# Mutating a helical minibinder against a ribonuclease P protein

The target was the protein component of ribonuclease P from Microlunatus, part of the enzyme that trims the 5′ ends of precursor tRNAs.

Target sequence: MLPARLRMRASAEFRATISTGRRIRRSTLMLYVAEPSDAEHSSAAGPRIGLIVGRNVGNAVQRNRVKRRLRHGVARLLEEEPTQARIVIRAFPSAAAGSDRVIEDLSSAWHAGLNEKKRIRP

The site spanned helices, strands and loops. It was rich in arginines, including R15, R23, R55 and R90, with the hydrophobic F14, I18 and I52 among them. The binder was a helical protein of 81 residues, and its starting form could not be placed on the target with confidence.

Starting design: QSVEEYLEIFDEMFDEIYEEVPEKGDGDKEELYEFFEDIKENAREEVKEEAKEGSGDDAKEYLKEFKKEMRRILKDFLADQ

Backbone model:
Amino acid sequence: MLPARLRMRASAEFRATISTGRRIRRSTLMLYVAEPSDAEHSSAAGPRIGLIVGRNVGNAVQRNRVKRRLRHGVARLLEEEPTQARIVIRAFPSAAAGSDRVIEDLSSAWHAGLNEKKRIRP
Amino acid sequence: QSVEEYLEIFDEMFDEIYEEVPEKGDGDKEELYEFFEDIKENAREEVKEEAKEGSGDDAKEYLKEFKKEMRRILKDFLADQ
Repeated sequence: MLPARLRMRASAEFRATISTGRRIRRSTLMLYVAEPSDAEHSSAAGPRIGLIVGRNVGNAVQRNRVKRRLRHGVARLLEEEPTQARIVIRAFPSAAAGSDRVIEDLSSAWHAGLNEKKRIRP
Repeated sequence: QSVEEYLEIFDEMFDEIYEEVPEKGDGDKEELYEFFEDIKENAREEVKEEAKEGSGDDAKEYLKEFKKEMRRILKDFLADQ
């Protein structure tokens, strides 16, 4: 379960992540990955995860199902690959159709977005 | 100024941004409009709170900065990698 303290809520935080972050597109979603600013580093604790699941994805039941899947997927990924990044996940309409594809896309985009920035230490 | 009046200004801000889109490829424009509509809906409660708590000047500054952010996002979207 994704803890509430890690959930991005402020519109300004979403916009900053989207406008400055790397974009990793997959068939069911887009991932935006940004680093905290220097000021945020001094005060930030853990990553910030935002979800955008708009009306083009489906009705309220479908949107809540997509949100739940994404939150569960993120919680697993954070255990496997800890980060301090600001991450926004934007679902495309195709996310409503297939739960396995959404999970695969999230994992693939997550690894691509985080591994490109990290230097592997010996 | 009323909260409703401020929300109309907020909505008009997006209409102005949409008119700045130079392209006419229908598919690309549709994705942009859906994306920006998602941002707009996500921000709507914040805009309402700003209109209630801020003075008229503070609320106007909030929308000015919001518009600047949206133009940056538009520029990046159009640059598409």

All structures and effects described here came from computation, not from experiment. Mutations always refer to the binder, and each variant was built on the best design so far.

1. The first variant combined E31I in helix 2, E69R and F77Y in helix 3, and D80E in the tail. Without a reliable pose, the old residues had no known partners. Following these mutations, the target was predicted to be bound worse than by the starting design. The variant's placement was also uncertain, so no contact could explain the loss.

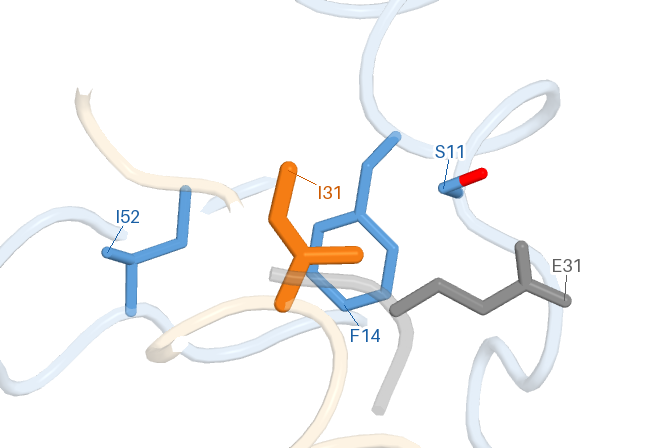
E31I near target S11, F14 and I52, with the old binder laid onto the new pose, the old side chain gray, the new one orange and target residues blue. Dashes in these pictures mark polar contacts in a single prediction; the text counts only contacts that most of the models share.

2. F35L and E46H in helix 2 came with F66W and D76S in helix 3, again at positions with no established contacts. The computed effect on the binder's hold was a loosening. No dependable pose emerged, and the mutations could not be judged separately.

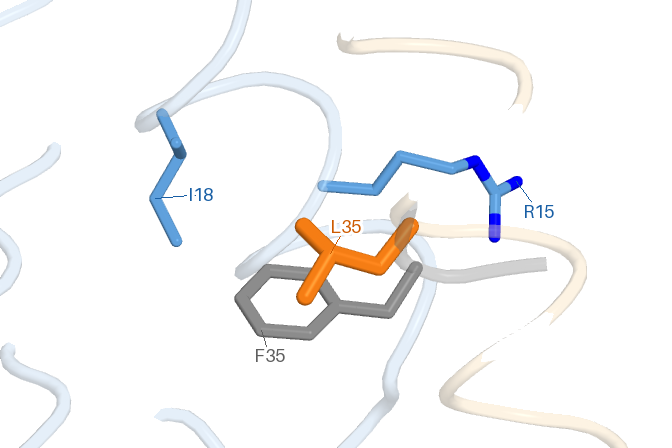
F35L near target R15 and I18, with the old binder laid onto the new pose.

3. E41Y replaced a helix 2 glutamate that had no assigned partner. The prediction flagged a possible affinity loss. The pose remained unresolved, though removing an acid may have weakened attraction to this basic site.

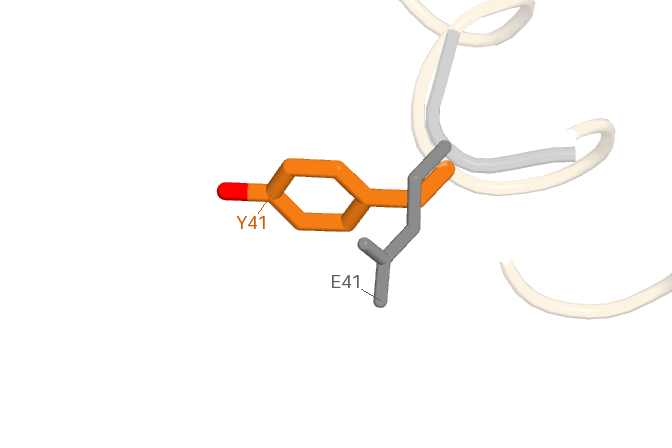
E41Y, with the old binder laid onto the new pose and no target residue near enough to draw.

4. R72K exchanged one positive side chain for another in helix 3, where the arginine had no known contact. The binder bearing it was predicted to stick far better than the starting design, and became the best design so far. A credible pose appeared, with K72 resting against target S19 and hydrogen bonding to its backbone, despite the like charge of target R23 nearby. Lysine's smaller tip may have fitted there more easily than arginine's broad guanidinium group.

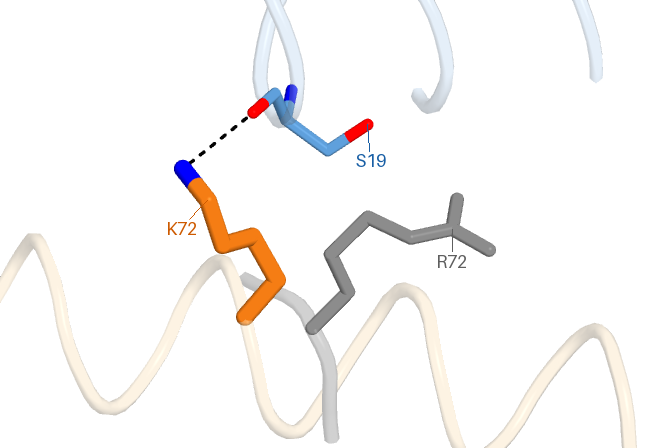
R72K beside target S19.

5. F35N, E41Q, A43H and E46A altered helix 2 of the R72K design. Binder F35 had packed against target I18 and R90, E41 had paired with target R55, and A43 had grazed target S11 and R15. Binder E46 had made a salt bridge to target R15 and a hydrogen bond to the target's A12 backbone. Computationally, this variant bound far less favorably than the best design so far. It had no reliable pose, plausibly because hydrophobic packing and charge pairing were removed together.

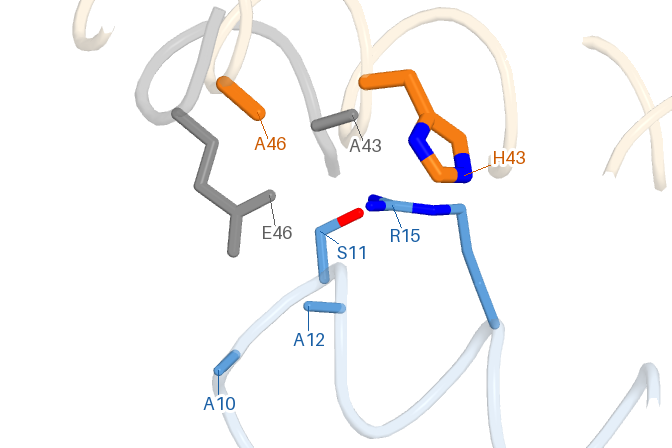
E46A and A43H near target A10, S11, A12 and R15, laid onto the earlier pose.

6. E69D shortened a helix 3 acid that had lain against target R15 and formed a salt bridge with it. Following this mutation, the target was predicted to be bound far worse, and the pose became uncertain. Aspartate keeps the charge but reaches less far, which may have mattered in this particular design.

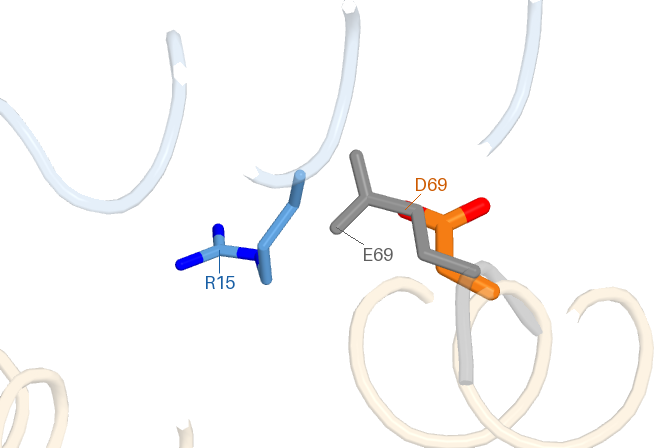
E69D near target R15, laid onto the earlier pose.

7. D38N, E41K, E69Q and F77W came together. Binder D38 had packed on target I52, E41 and E69 had paired with target R55 and R15 respectively, and F77 had brushed target R90. The modelled hold was far looser. Binder N38 and K41 found no lasting partners, Q69 made a hydrogen bond to target R15 in place of the salt bridge, and D80 stopped packing on target R23. New packing by binder W77 on target R90 and binder E34 on target R55 apparently could not offset the lost charge pairs.

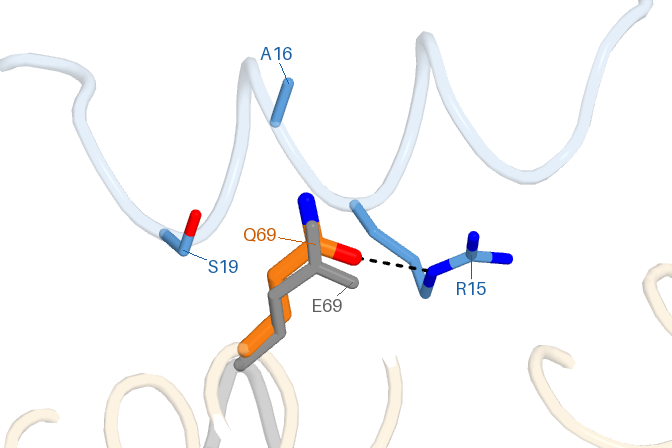
E69Q with target R15, A16 and S19.

8. I9M changed a helix 1 residue with no persistent target contact, while F77V shrank the ring at the edge of target R90. The prediction flagged a possible large affinity loss. The binder could no longer be placed reliably, which such sparse contacts did not explain.

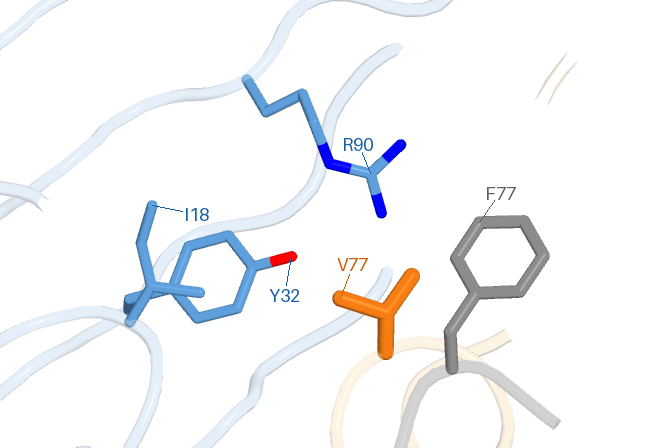
F77V near target I18, Y32 and R90, laid onto the earlier pose.

9. E31K and D80M replaced the binder acids that had formed salt bridges with target R90 and R23, respectively. The binder bearing them was predicted to stick far worse than the best design so far. Its pose was unresolved. Reversing one charge and removing another probably suited these arginines poorly.

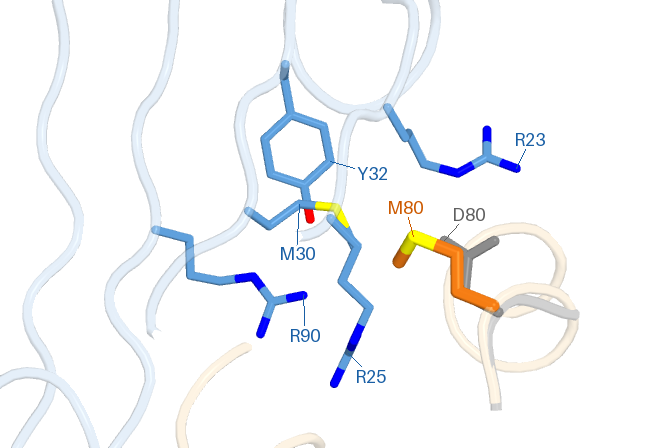
D80M near target R23, R25, M30, Y32 and R90, laid onto the earlier pose.

10. F35M, E41N, D76E and F77W involved both contacting helices. Binder F35 had rested on target I18 and R90, E41 and D76 had paired with target R55 and R23 respectively, and F77 had skimmed target R90. Computationally, the variant bound far less favorably and had no settled pose. Losing the acid opposite target R55 was one possible cause among several.

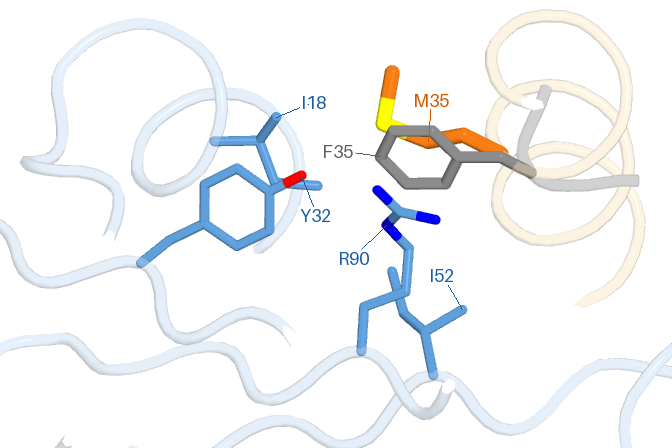
F35M with target I18, Y32, I52 and R90.

11. G25A added a methyl group in a binder loop that made no regular contact with the target. Following it, the target was predicted to be bound far worse, with no trustworthy pose. Contacts offered no explanation, but glycine permits backbone angles that alanine disfavors, and the loop may have needed them.

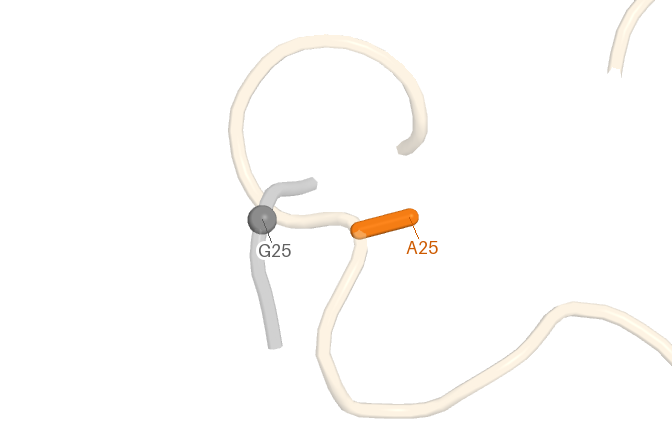
G25A, with no target residue near enough to draw.

12. E41S and E46K replaced the helix 2 acids paired with target R55 and R15, the second of which had also bonded to the target's A12 backbone. The computed hold was far looser, and the placement became doubtful. Neither new residue could make those salt bridges, and the lysine may have been repelled by target R15.

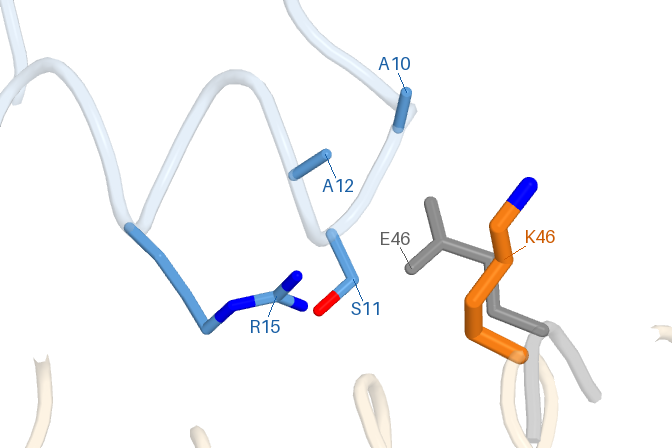
E46K near target A10, S11, A12 and R15, laid onto the earlier pose.

13. A43E enlarged a helix 2 residue that had only lightly touched target S11 and R15. The prediction flagged a possible large affinity loss, and no firm pose remained. An acid near an arginine can look attractive, but there may have been room here only for a small side chain.

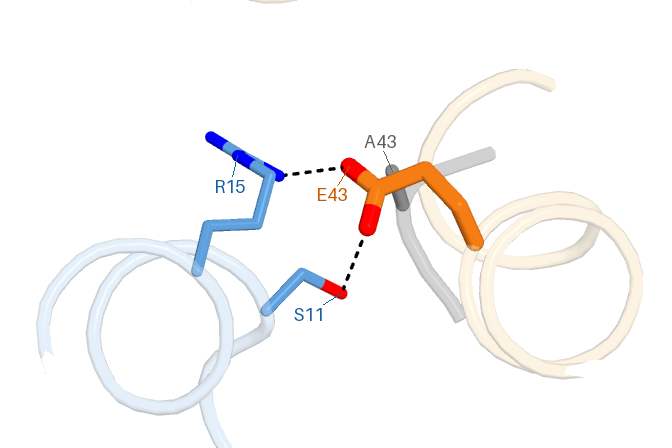
A43E with target S11 and R15.

14. F77Y added a hydroxyl to the helix 3 ring that had brushed target R90. The binder bearing it was predicted to stick far worse, and its pose was uncertain. That faint contact did not account for the result, though the hydroxyl may have been hard to accommodate.

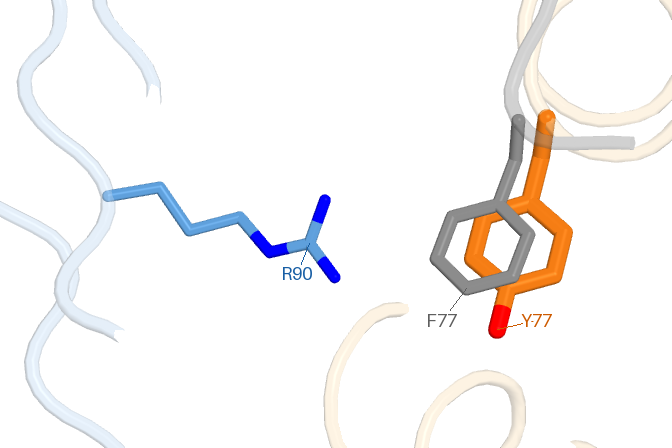
F77Y with target R90.

15. N42L changed a helix 2 residue that had grazed target S11, and I73V trimmed a helix 3 residue packed against target I18 and S19. Computationally, this variant bound favorably compared with the R72K design and became the best design so far. Binder L42 packed on target F14 and I52, while V73 kept the isoleucine's partners. Binder E46 gained contacts with target A10 and S11, and binder M70 with target R15, although D80 no longer packed on target R23. Leucine plausibly suited the hydrophobic patch better than asparagine, but neither mutation was tested alone.

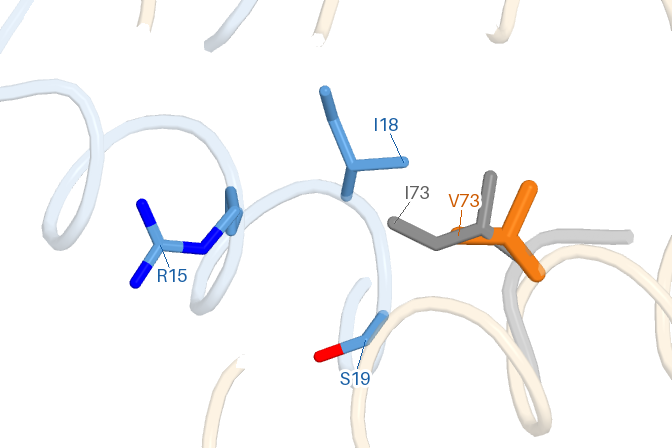
I73V with target R15, I18 and S19.

16. F35L, A43D, D57K and E69D were made on this new background. Binder F35 had packed on target I18, Y32 and R90, A43 had skimmed target S11 and R15, and D57 had no stable partner. Binder E69 had paired with target R15 and touched target S19. Following these mutations, the target was predicted to be bound far worse, with no reliable pose. A43D was a suspect, since glutamate alone had fared badly there, but it was not isolated.

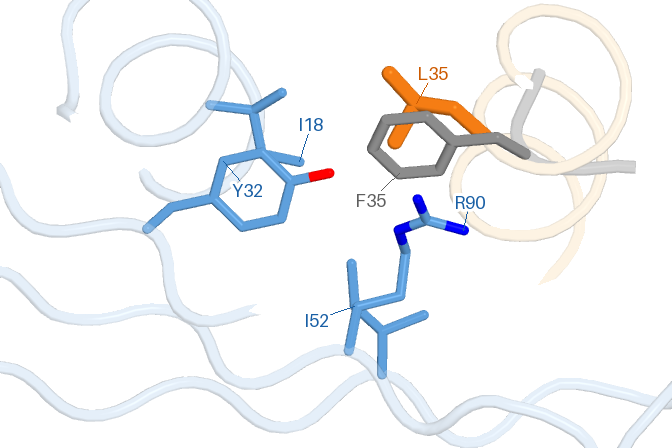
F35L with target I18, Y32, I52 and R90.

17. A43S, E46S, M70Q and K72S introduced neutral polar residues. Binder A43 had lain at the fringe of target S11 and R15, and E46 had packed on target A10 and S11, hydrogen bonded to S11 and paired with R15. Binder M70 had rested on target R15, and K72 had bonded to the target's S19 backbone. The modelled hold was far looser and the pose unresolved. The serines at 46 and 72 were probably too short to preserve those contacts.

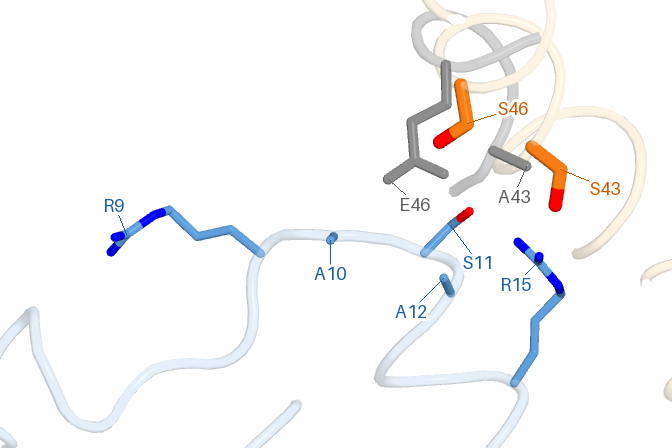
E46S and A43S near target R9, A10, S11, A12 and R15, laid onto the earlier pose.

18. E34D, F35L, E65N and D76N came together. Binder E34 had hydrogen bonded to target N56, F35 had packed on target I18, Y32 and R90, E65 had no steady partner, and D76 had paired with target R23. The prediction flagged a possible affinity gain, and the variant became the best design so far. Binder N76 hydrogen bonded to the target backbone at I18 and G21 and packed on S19. Binder L35 retained target I18 and R90, D34 only grazed target N56 and R90, and N65 stayed free. Binder D38 took over the salt bridge to target R90 from E31, I39 met target I18, and the F77 backbone bonded to target R23, while M70 and K72 lost their packing. Asparagine can donate hydrogen bonds to backbone carbonyls, as aspartate cannot, which may have helped, but the gain belonged to the whole set.

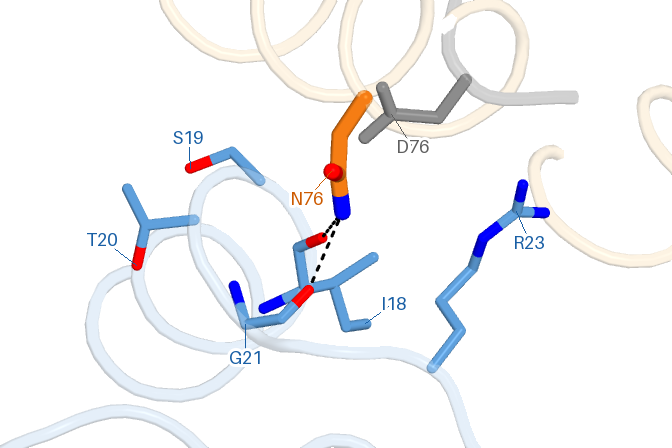
D76N with target I18, S19, T20, G21 and R23.

19. E69D was tried alone on this design, where binder E69 had formed a salt bridge with target R15. The binder bearing it was predicted to stick about as well as the best design so far, which was retained. Binder D69 kept the salt bridge and packed on target R15, while binder L42, M70 and D80 regained packing on target I52, R15 and R23, respectively. The contrast with variant 6 suggested that tolerance for the shorter acid depended on the surrounding interface.

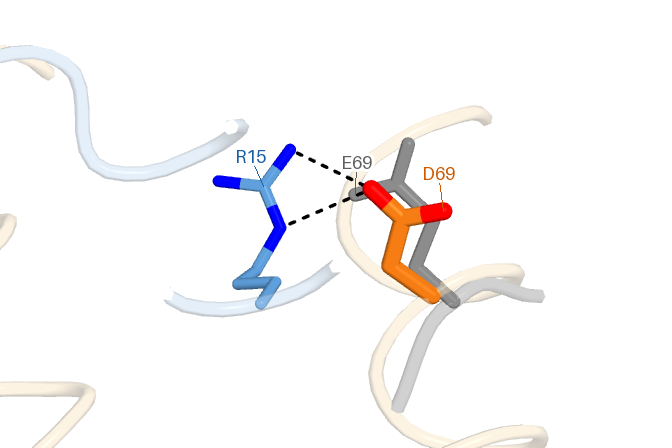
E69D with target R15.

The best design overall was variant 18, carrying E34D, F35L, N42L, E65N, R72K, I73V and D76N. It had a confidently modelled interface and was predicted to bind far better than the start.

Final design: QSVEEYLEIFDEMFDEIYEEVPEKGDGDKEELYDLFEDIKELAREEVKEEAKEGSGDDAKEYLKNFKKEMRKVLKNFLADQ

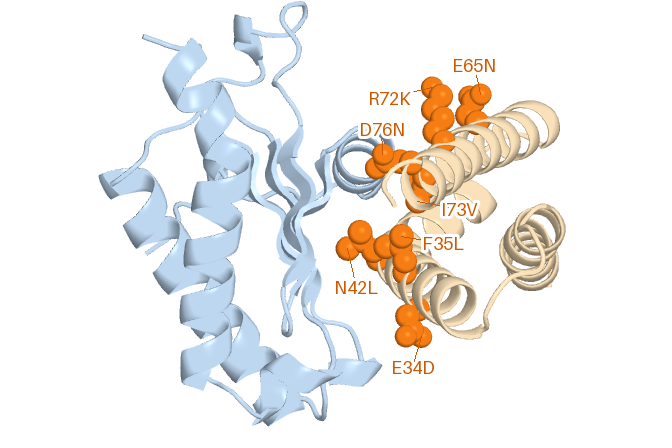
The final complex, with the target pale blue, the binder pale orange and side chains that differ from the start as orange spheres.

For this target, the predictions favored a hydrophobic center presented by helices 2 and 3. Binder L35, I39 and V73 covered target I18, L42 met target F14, and F66 lay against target R15. Around this center they favored acids facing arginines: binder E31 with target R25, D38 with R90, E41 with R55 and E69 with R15. Hydrogen bonds completed the interface, from binder E46 to target S11 and from the neutral amide of N76 to the target backbone at I18 and G21. Lysine was clearly preferred to arginine at binder position 72.

The predictions argued against enlarging binder A43 to an acid, replacing G25 with alanine or adding a hydroxyl to F77. Variants that neutralized or reversed the acids at binder positions 31, 41, 46 or 69 all fared worse, though mostly alongside other mutations. Glutamate was the safer choice at 69, since aspartate was tolerated only in the final background.